# Replacing residues in a minibinder against an anti-sigma factor antagonist

The starting design is a 71-residue minibinder against an anti-sigma factor antagonist from Microbacteriaceae. All structures here, and all judgments of whether a replacement helps, harms or preserves binding, are computed rather than measured.

Target sequence: MTITTETIEPDITILNVGDRLTASSAQELRAAVRRAVDAGSPRIVVELSEVRVMDSSGLGALVSALKIARQAGGDLRIASPSRQVAMALTLSNLDRLLVGFDCAAAAYRE

Starting binder: SNFFNFEGMTEEEVEEEVRYFIDVIIFAYDMGLGDPKELLRENRDKISPELFEYLERKLDELQDEGIEELQ

Folding the sequences together gives this model.
Amino acid sequence: MTITTETIEPDITILNVGDRLTASSAQELRAAVRRAVDAGSPRIVVELSEVRVMDSSGLGALVSALKIARQAGGDLRIASPSRQVAMALTLSNLDRLLVGFDCAAAAYRE
Amino acid sequence: SNFFNFEGMTEEEVEEEVRYFIDVIIFAYDMGLGDPKELLRENRDKISPELFEYLERKLDELQDEGIEELQ
């Protein structure tokens, strides 16, 4: 369980998800997104490089977190998905909503 | 995308991976993101022929059983 937070711009927040992205992580992920939005950092990157275990409930958590970020005028993008996670996004058609990047630094580069 | 490779995997490991992806496809269906067969076919070029065949067979089995697991 632990999501750690870092801010790399005034309005960009990186959420580092620990080992598991499952139903048990969902509430913590939503709360972390809410806190970032409330602090004025509504552009979220979820860093997945440490994730070892994911299931469909974890995908649901990412979708609900995306909705929170977008309702605040921001966005939620993902970084460093494993090949299994990337394939899951592809097979669910969620890769168009949850845009993936090789690293967090690339997620909002314009 | 990276090909899911069955080489070096036990039958149990293969079944576990197939179940994982089926769970994901059913979740997407429950969310209104697409019909399971269409989700699979739309992404055929991103999946090994072996994985595709396994997933298609499993979806056919669920469809034949009245789609209780897809509810």

Along binder helix 1, Y20 rests against target M54, Q84 and A88, F21 against M87 and L91, V24 against L59, A88 and S92, F27 against S56, L59 and G60, and A28 against S92. Binder E17 and D23 hydrogen-bond to target Q84 and S56, respectively. Further along, binder L33, L39, N43, K46 and I47 line the target stretch from T90 to L94.

Each trial modifies the baseline, the best design so far. Replacements always refer to the binder.

## Trial 1

Problem: What does F21L+D23Q+F27S do in helix 1?

Solution: Predicted affinity is lower, and the baseline stays. The variant cannot be placed reliably. F21 covers target M87 and L91 in the baseline, D23 bonds to target S56, and F27 lies over target S56, L59 and G60. Giving up both rings plausibly costs nonpolar contact, though no replacement is tested alone.

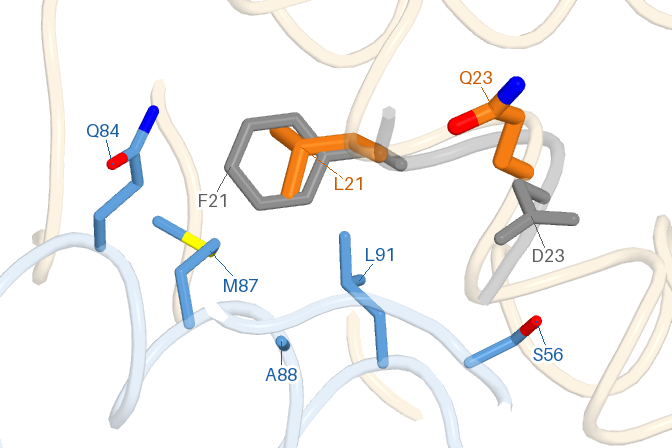
F21L and D23Q near target S56, M87 and L91, with old side chains gray, new ones orange and target residues blue. Only one of the repeated predictions is pictured each time, with dashes for its possible hydrogen bonds; the text counts only contacts that most of the models share.

## Trial 2

Problem: How does I25V+L33V, in helix 1 and the following loop, affect binding?

Solution: Computed binding goes down sharply, so neither is kept. Baseline I25 grazes target L91, and L33 leans on target L94. The shorter valines may fall short of these leucines, but the model is too uncertain to show it.

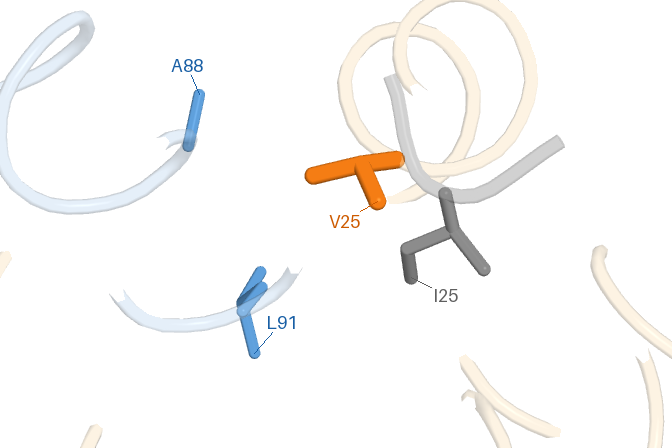
I25V beside target A88 and L91.

## Trial 3

Problem: What follows from Y20F, which removes a hydroxyl from helix 1?

Solution: The modelled interface improves, and F20 enters the baseline. The ring keeps target M54, Q84 and A88 and adds D55. Binder F27 gains target L94 and binder L39 gains S92, while binder D23 loses its bonds to S56 and binder V24 leaves S92. This partly nonpolar site seems to suit a ring without a hydroxyl to satisfy.

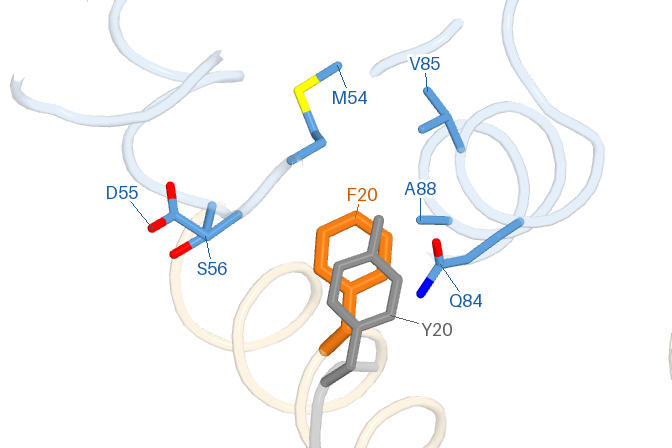
Y20F among target M54, D55, Q84 and A88.

## Trial 4

Problem: How does the binder fare with F4Y+F27Y, in the opening loop and helix 1?

Solution: It is predicted to bind more tightly, and both tyrosines carry forward. F4 has no lasting partner, whereas Y4 settles against target R83, Q84 and M87. Y27 meets target G60 and L94 just as F27 does. A ring with a polar tip suits the mixed surface around Y4, a likely but unisolated source of the gain.

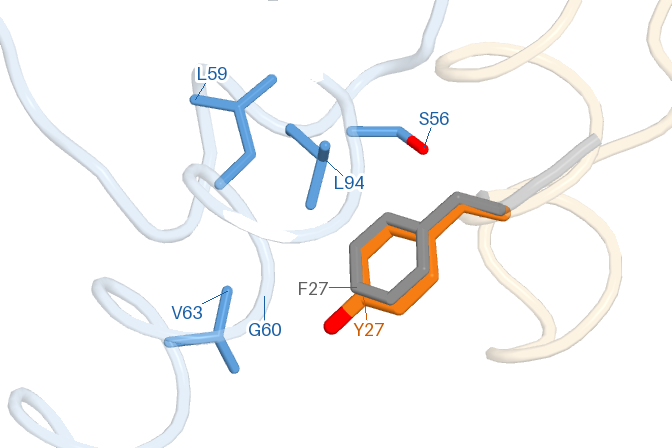
F27Y near target L59, G60 and L94.

## Trial 5

Problem: What is the effect of F20T+L39Q, in helices 1 and 2?

Solution: The predicted effect is strongly negative, and the baseline stands. No dependable binding geometry emerges. Threonine probably cannot span target M54, D55, Q84 and A88 as F20 does, and glutamine puts a polar group where L39 meets target S92 and N93.

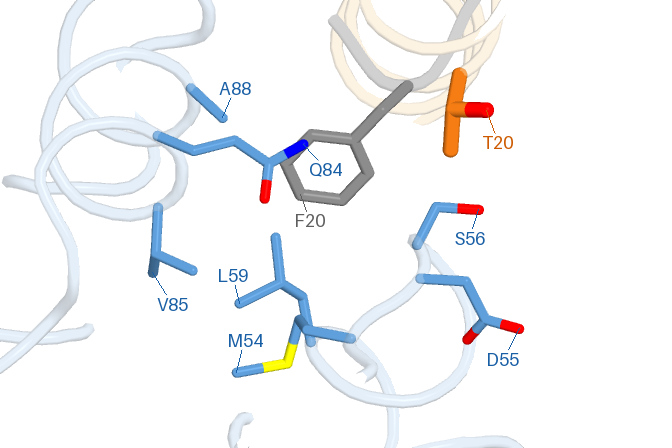
F20T, overlaid on the earlier design's pose, near target M54, Q84 and A88.

## Trial 6

Problem: What happens with N43W in helix 2?

Solution: The modelled interface deteriorates greatly, so N43 stays. The asparagine only brushes target T90 and L91, yet with tryptophan the binder finds no convincing placement. Light contact need not mean spare room, and the large ring may crowd this edge.

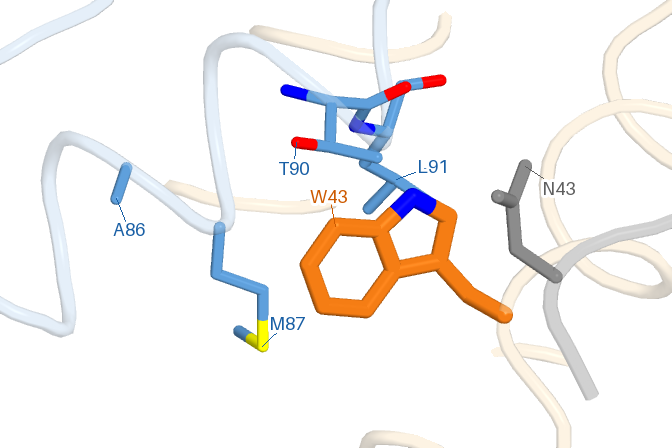
N43W beside target M87, T90 and L91.

## Trial 7

Problem: How does D23Q+L39I, in helices 1 and 2, compare with the baseline?

Solution: Predicted affinity is higher, and both are adopted. Q23 skims target S56 as D23 does, and I39 retains target S92 and N93. Binder I47 gains contact with target L91. Removing a charge near target D55 or reshaping position 39 could help, but the contacts do not settle which.

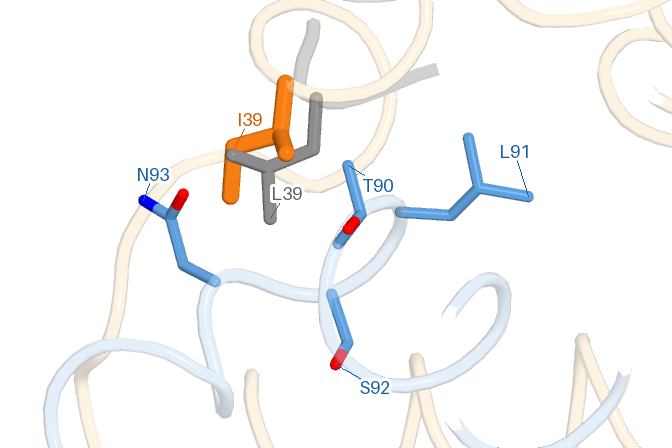
L39I near target L91, S92 and N93.

## Trial 8

Problem: What comes of L33R+L55E, in the loop after helix 1 and in helix 3?

Solution: Computed binding drops steeply, and the pair is discarded. The variant's position is unresolved. Baseline L33 nestles against target N93, L94 and L97, with a backbone hydrogen bond to N93, while binder L55 just reaches target L91. Charges are likely a poor match for these leucine-rich surroundings.

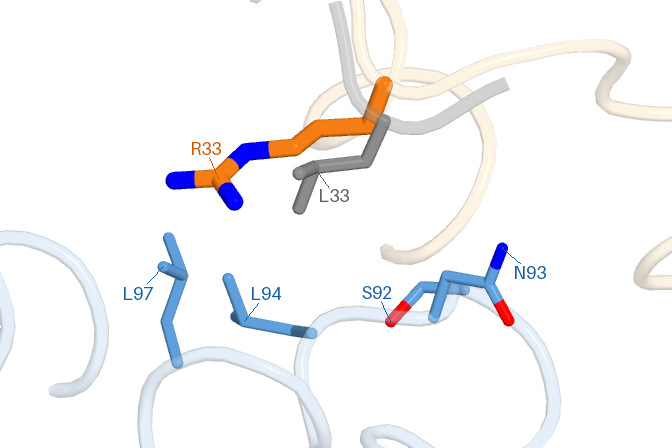
L33R, superimposed on the earlier design's pose, near target N93, L94 and L97.

## Trial 9

Problem: What does E17S+A28N+I39L do across helices 1 and 2?

Solution: The binder is predicted to bind far more weakly, leaving the baseline unchanged. The model offers no trustworthy arrangement. Serine may be too short for E17's hydrogen bond to target Q84, and asparagine too bulky where A28 meets target S92. I39L, beside target S92 and N93, restores a residue that earlier baselines tolerate, making it a less likely culprit.

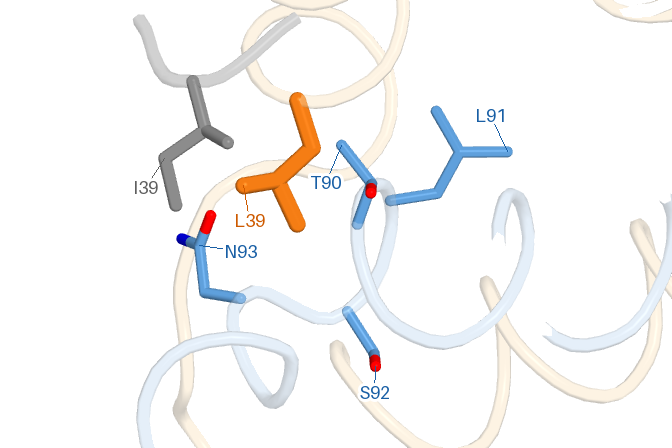
I39L next to target S92 and N93.

## Trial 10

Problem: How does F20L+L33P+I39M, spanning helix 1 to helix 2, turn out?

Solution: Predicted affinity is much lower, and none is retained. With no reliable complex, explanations are tentative. Leucine lacks the flat face F20 presents to target D55, Q84, V85 and A88. Proline could distort the loop where L33 bonds to target N93, and methionine is more flexible than I39 against target S92 and N93.

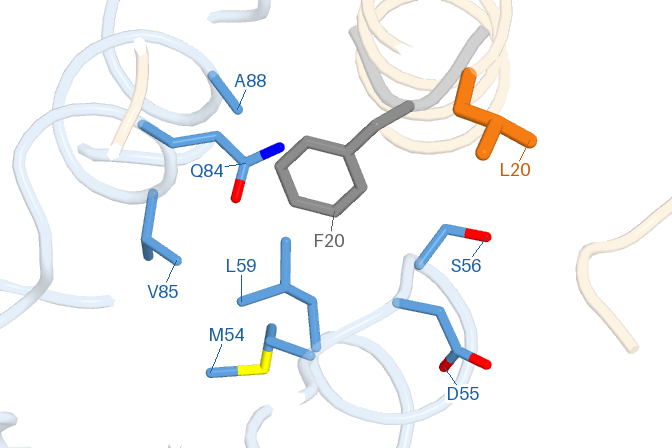
F20L, laid over the earlier design's pose, near target Q84, V85 and A88.

## Trial 11

Problem: What results from Y4F+Q23H+L33I, in helix 1 and its flanking loops?

Solution: The predicted effect is heavily negative, so the baseline holds. How the variant sits is uncertain. Y4F removes the hydroxyl from the ring against target R83, Q84 and M87, and Q23H puts a ring near target S56. Isoleucine branches differently from L33 and may fit target N93, L94 and L97 less well.

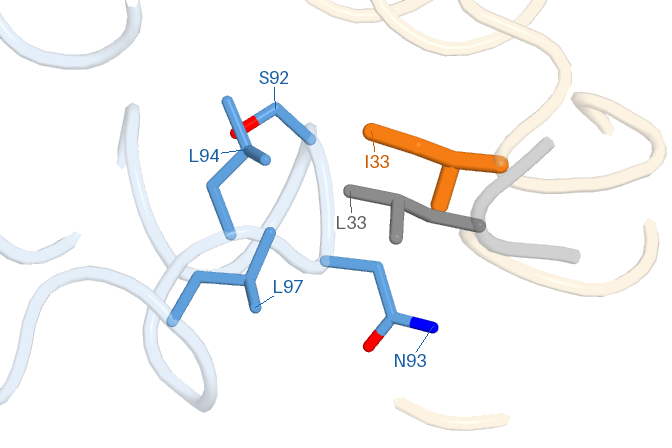
L33I beside target N93, L94 and L97.

## Trial 12

Problem: What does F3P+V24F, in the opening loop and helix 1, do to binding?

Solution: Computed binding goes up, and both join the baseline. Position 3 hardly meets target R83 either way. V24 touches target S56, L59 and A88, whereas F24 reaches M54, L59, A88 and L89, suggesting that it fills a hydrophobic hollow.

Binder Q23 and N43 gain hydrogen bonds to the backbones of target S56 and T90, and binder Y27 gains target L59. Binder F20 loses target D55, I25 loses target L91, and L33 loses its bond to target N93.

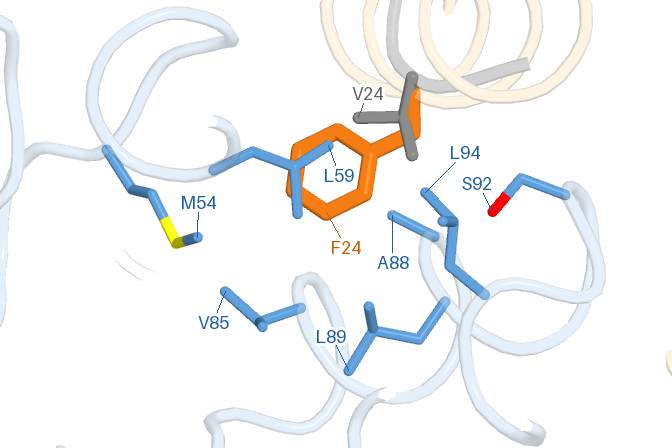
V24F among target M54, L59, A88 and L89.

## Trial 13

Problem: How does F20E+I47Y, in helix 1 and the loop after helix 2, perform?

Solution: The modelled interface deteriorates severely, and both are dropped. No credible bound arrangement remains. Glutamate brings charge to F20's largely nonpolar site on target M54, Q84, V85 and A88. Tyrosine may also be too large where I47 meets target M87 and L91.

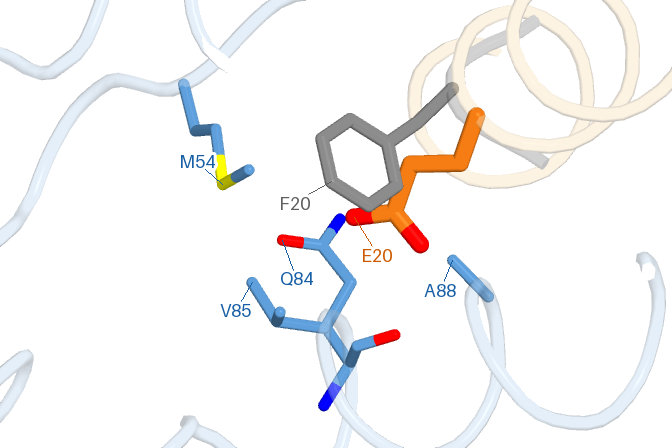
F20E, placed on the earlier design's pose, near target M54, V85 and A88.

## Trial 14

Problem: What is the result of D60Y+L70I, in helix 3 and the tail?

Solution: The design is predicted to bind more weakly and is set aside. Neither position holds on to the target, before or after. Binder F24 gains target D55 and S56, and I25 regains target L91. Binder F20 loses target M54 and V85, and E17 lies less snugly against target Q84. Any effect is presumably indirect.

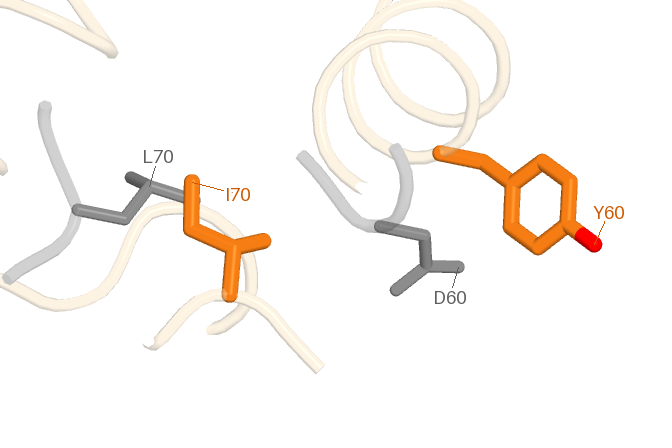
D60Y and L70I, with no target residue close enough to draw.

## Trial 15

Problem: What does R19D+Y54R+R57K, in helices 1 and 3, change?

Solution: Computed binding goes down, and the baseline remains. Old and new side chains alike lack lasting target partners, and contacts elsewhere shift as in trial 14. Altered charge or helix stability might matter, but the contacts give no clear explanation.

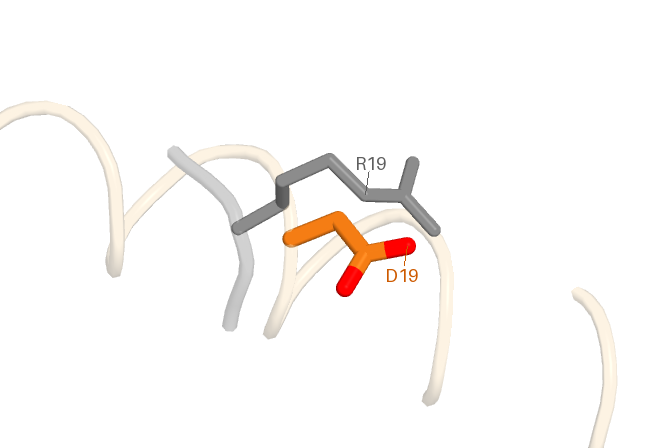
R19D, with no target residue near enough to show.

## Trial 16

Problem: How does F6I+E42K+L70I, in the terminal loops and helix 2, affect the design?

Solution: The predicted effect is positive, and all three carry forward. Positions 6 and 70 stay off the interface. E42 only grazes target N93 and R96, whereas K42 hydrogen-bonds to N93, a plausible though unisolated benefit. Binder Y27 gains target S56. The shifts at binder E17, F20 and F24 repeat those of trials 14 and 15, so they hardly explain the gain.

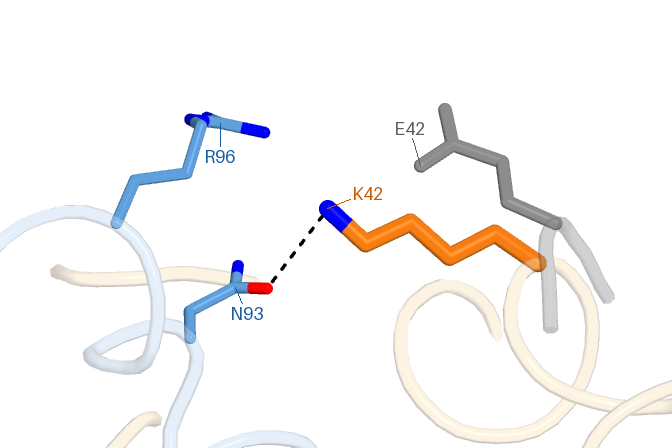
E42K near target N93 and R96.

## Trial 17

Problem: What follows from P3A+A28Q, in the opening loop and helix 1?

Solution: Predicted affinity is far lower, so neither is kept. Position 3 remains marginal to target R83. A28 sits against target S92, but Q28 only brushes S92 and N93. Binder L33 loses target L94 and its backbone bond to N93, which is present again in this baseline. The longer glutamine may wedge the loop away.

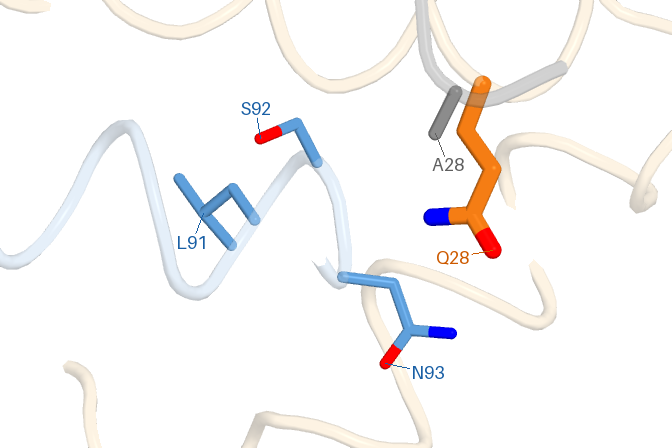
A28Q beside target L91, S92 and N93.

## Trial 18

Problem: What does D45H do in helix 2?

Solution: Computed binding is essentially unchanged, and the baseline keeps D45. Neither side chain engages the target persistently, consistent with little effect.

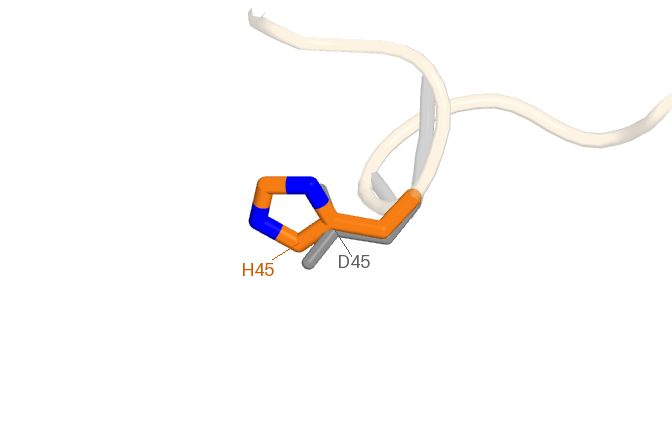
D45H, with no target residue within drawing range.

## What the target wants

The best design comes from trial 16 and carries F3P+F4Y+F6I+Y20F+D23Q+V24F+F27Y+L39I+E42K+L70I. Its interface is confidently modelled, and its predicted affinity is far higher than the starting design's.

Final binder: SNPYNIEGMTEEEVEEEVRFFIQFIIYAYDMGLGDPKEILRKNRDKISPELFEYLERKLDELQDEGIEEIQ

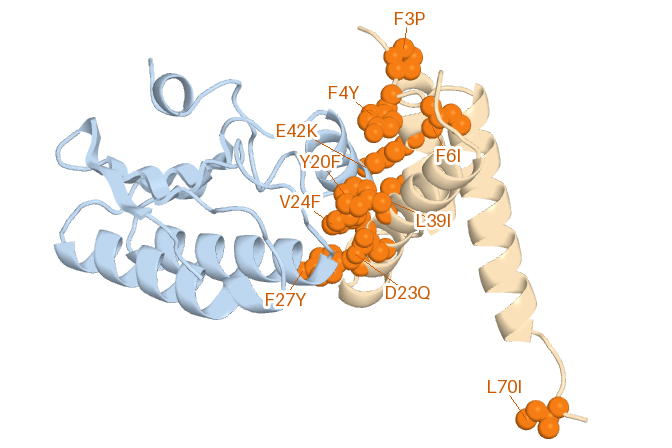
The final complex, with the target pale blue, the binder pale orange and side chains that differ from the start as orange spheres.

The predictions favor an aromatic face on binder helix 1: F20 against target Q84 and A88, F21 over M87 and L91, F24 among M54, L59 and A88, and Y27 across L59, G60 and L94. Binder Y4 extends this face to target R83. Aliphatic I25, L33, I39 and I47 cover target M87, L91, N93 and L94, with little A28 against S92. Around the rim, binder E17, Q23 and K42 supply hydrogen bonds to target Q84, S56 and N93.

The predictions disfavor tryptophan at binder position 43 and, less conclusively because the replacements come in groups, losing the ring at 20, 21 or 27, enlarging A28, replacing L33, or putting charges against the target's nonpolar patches.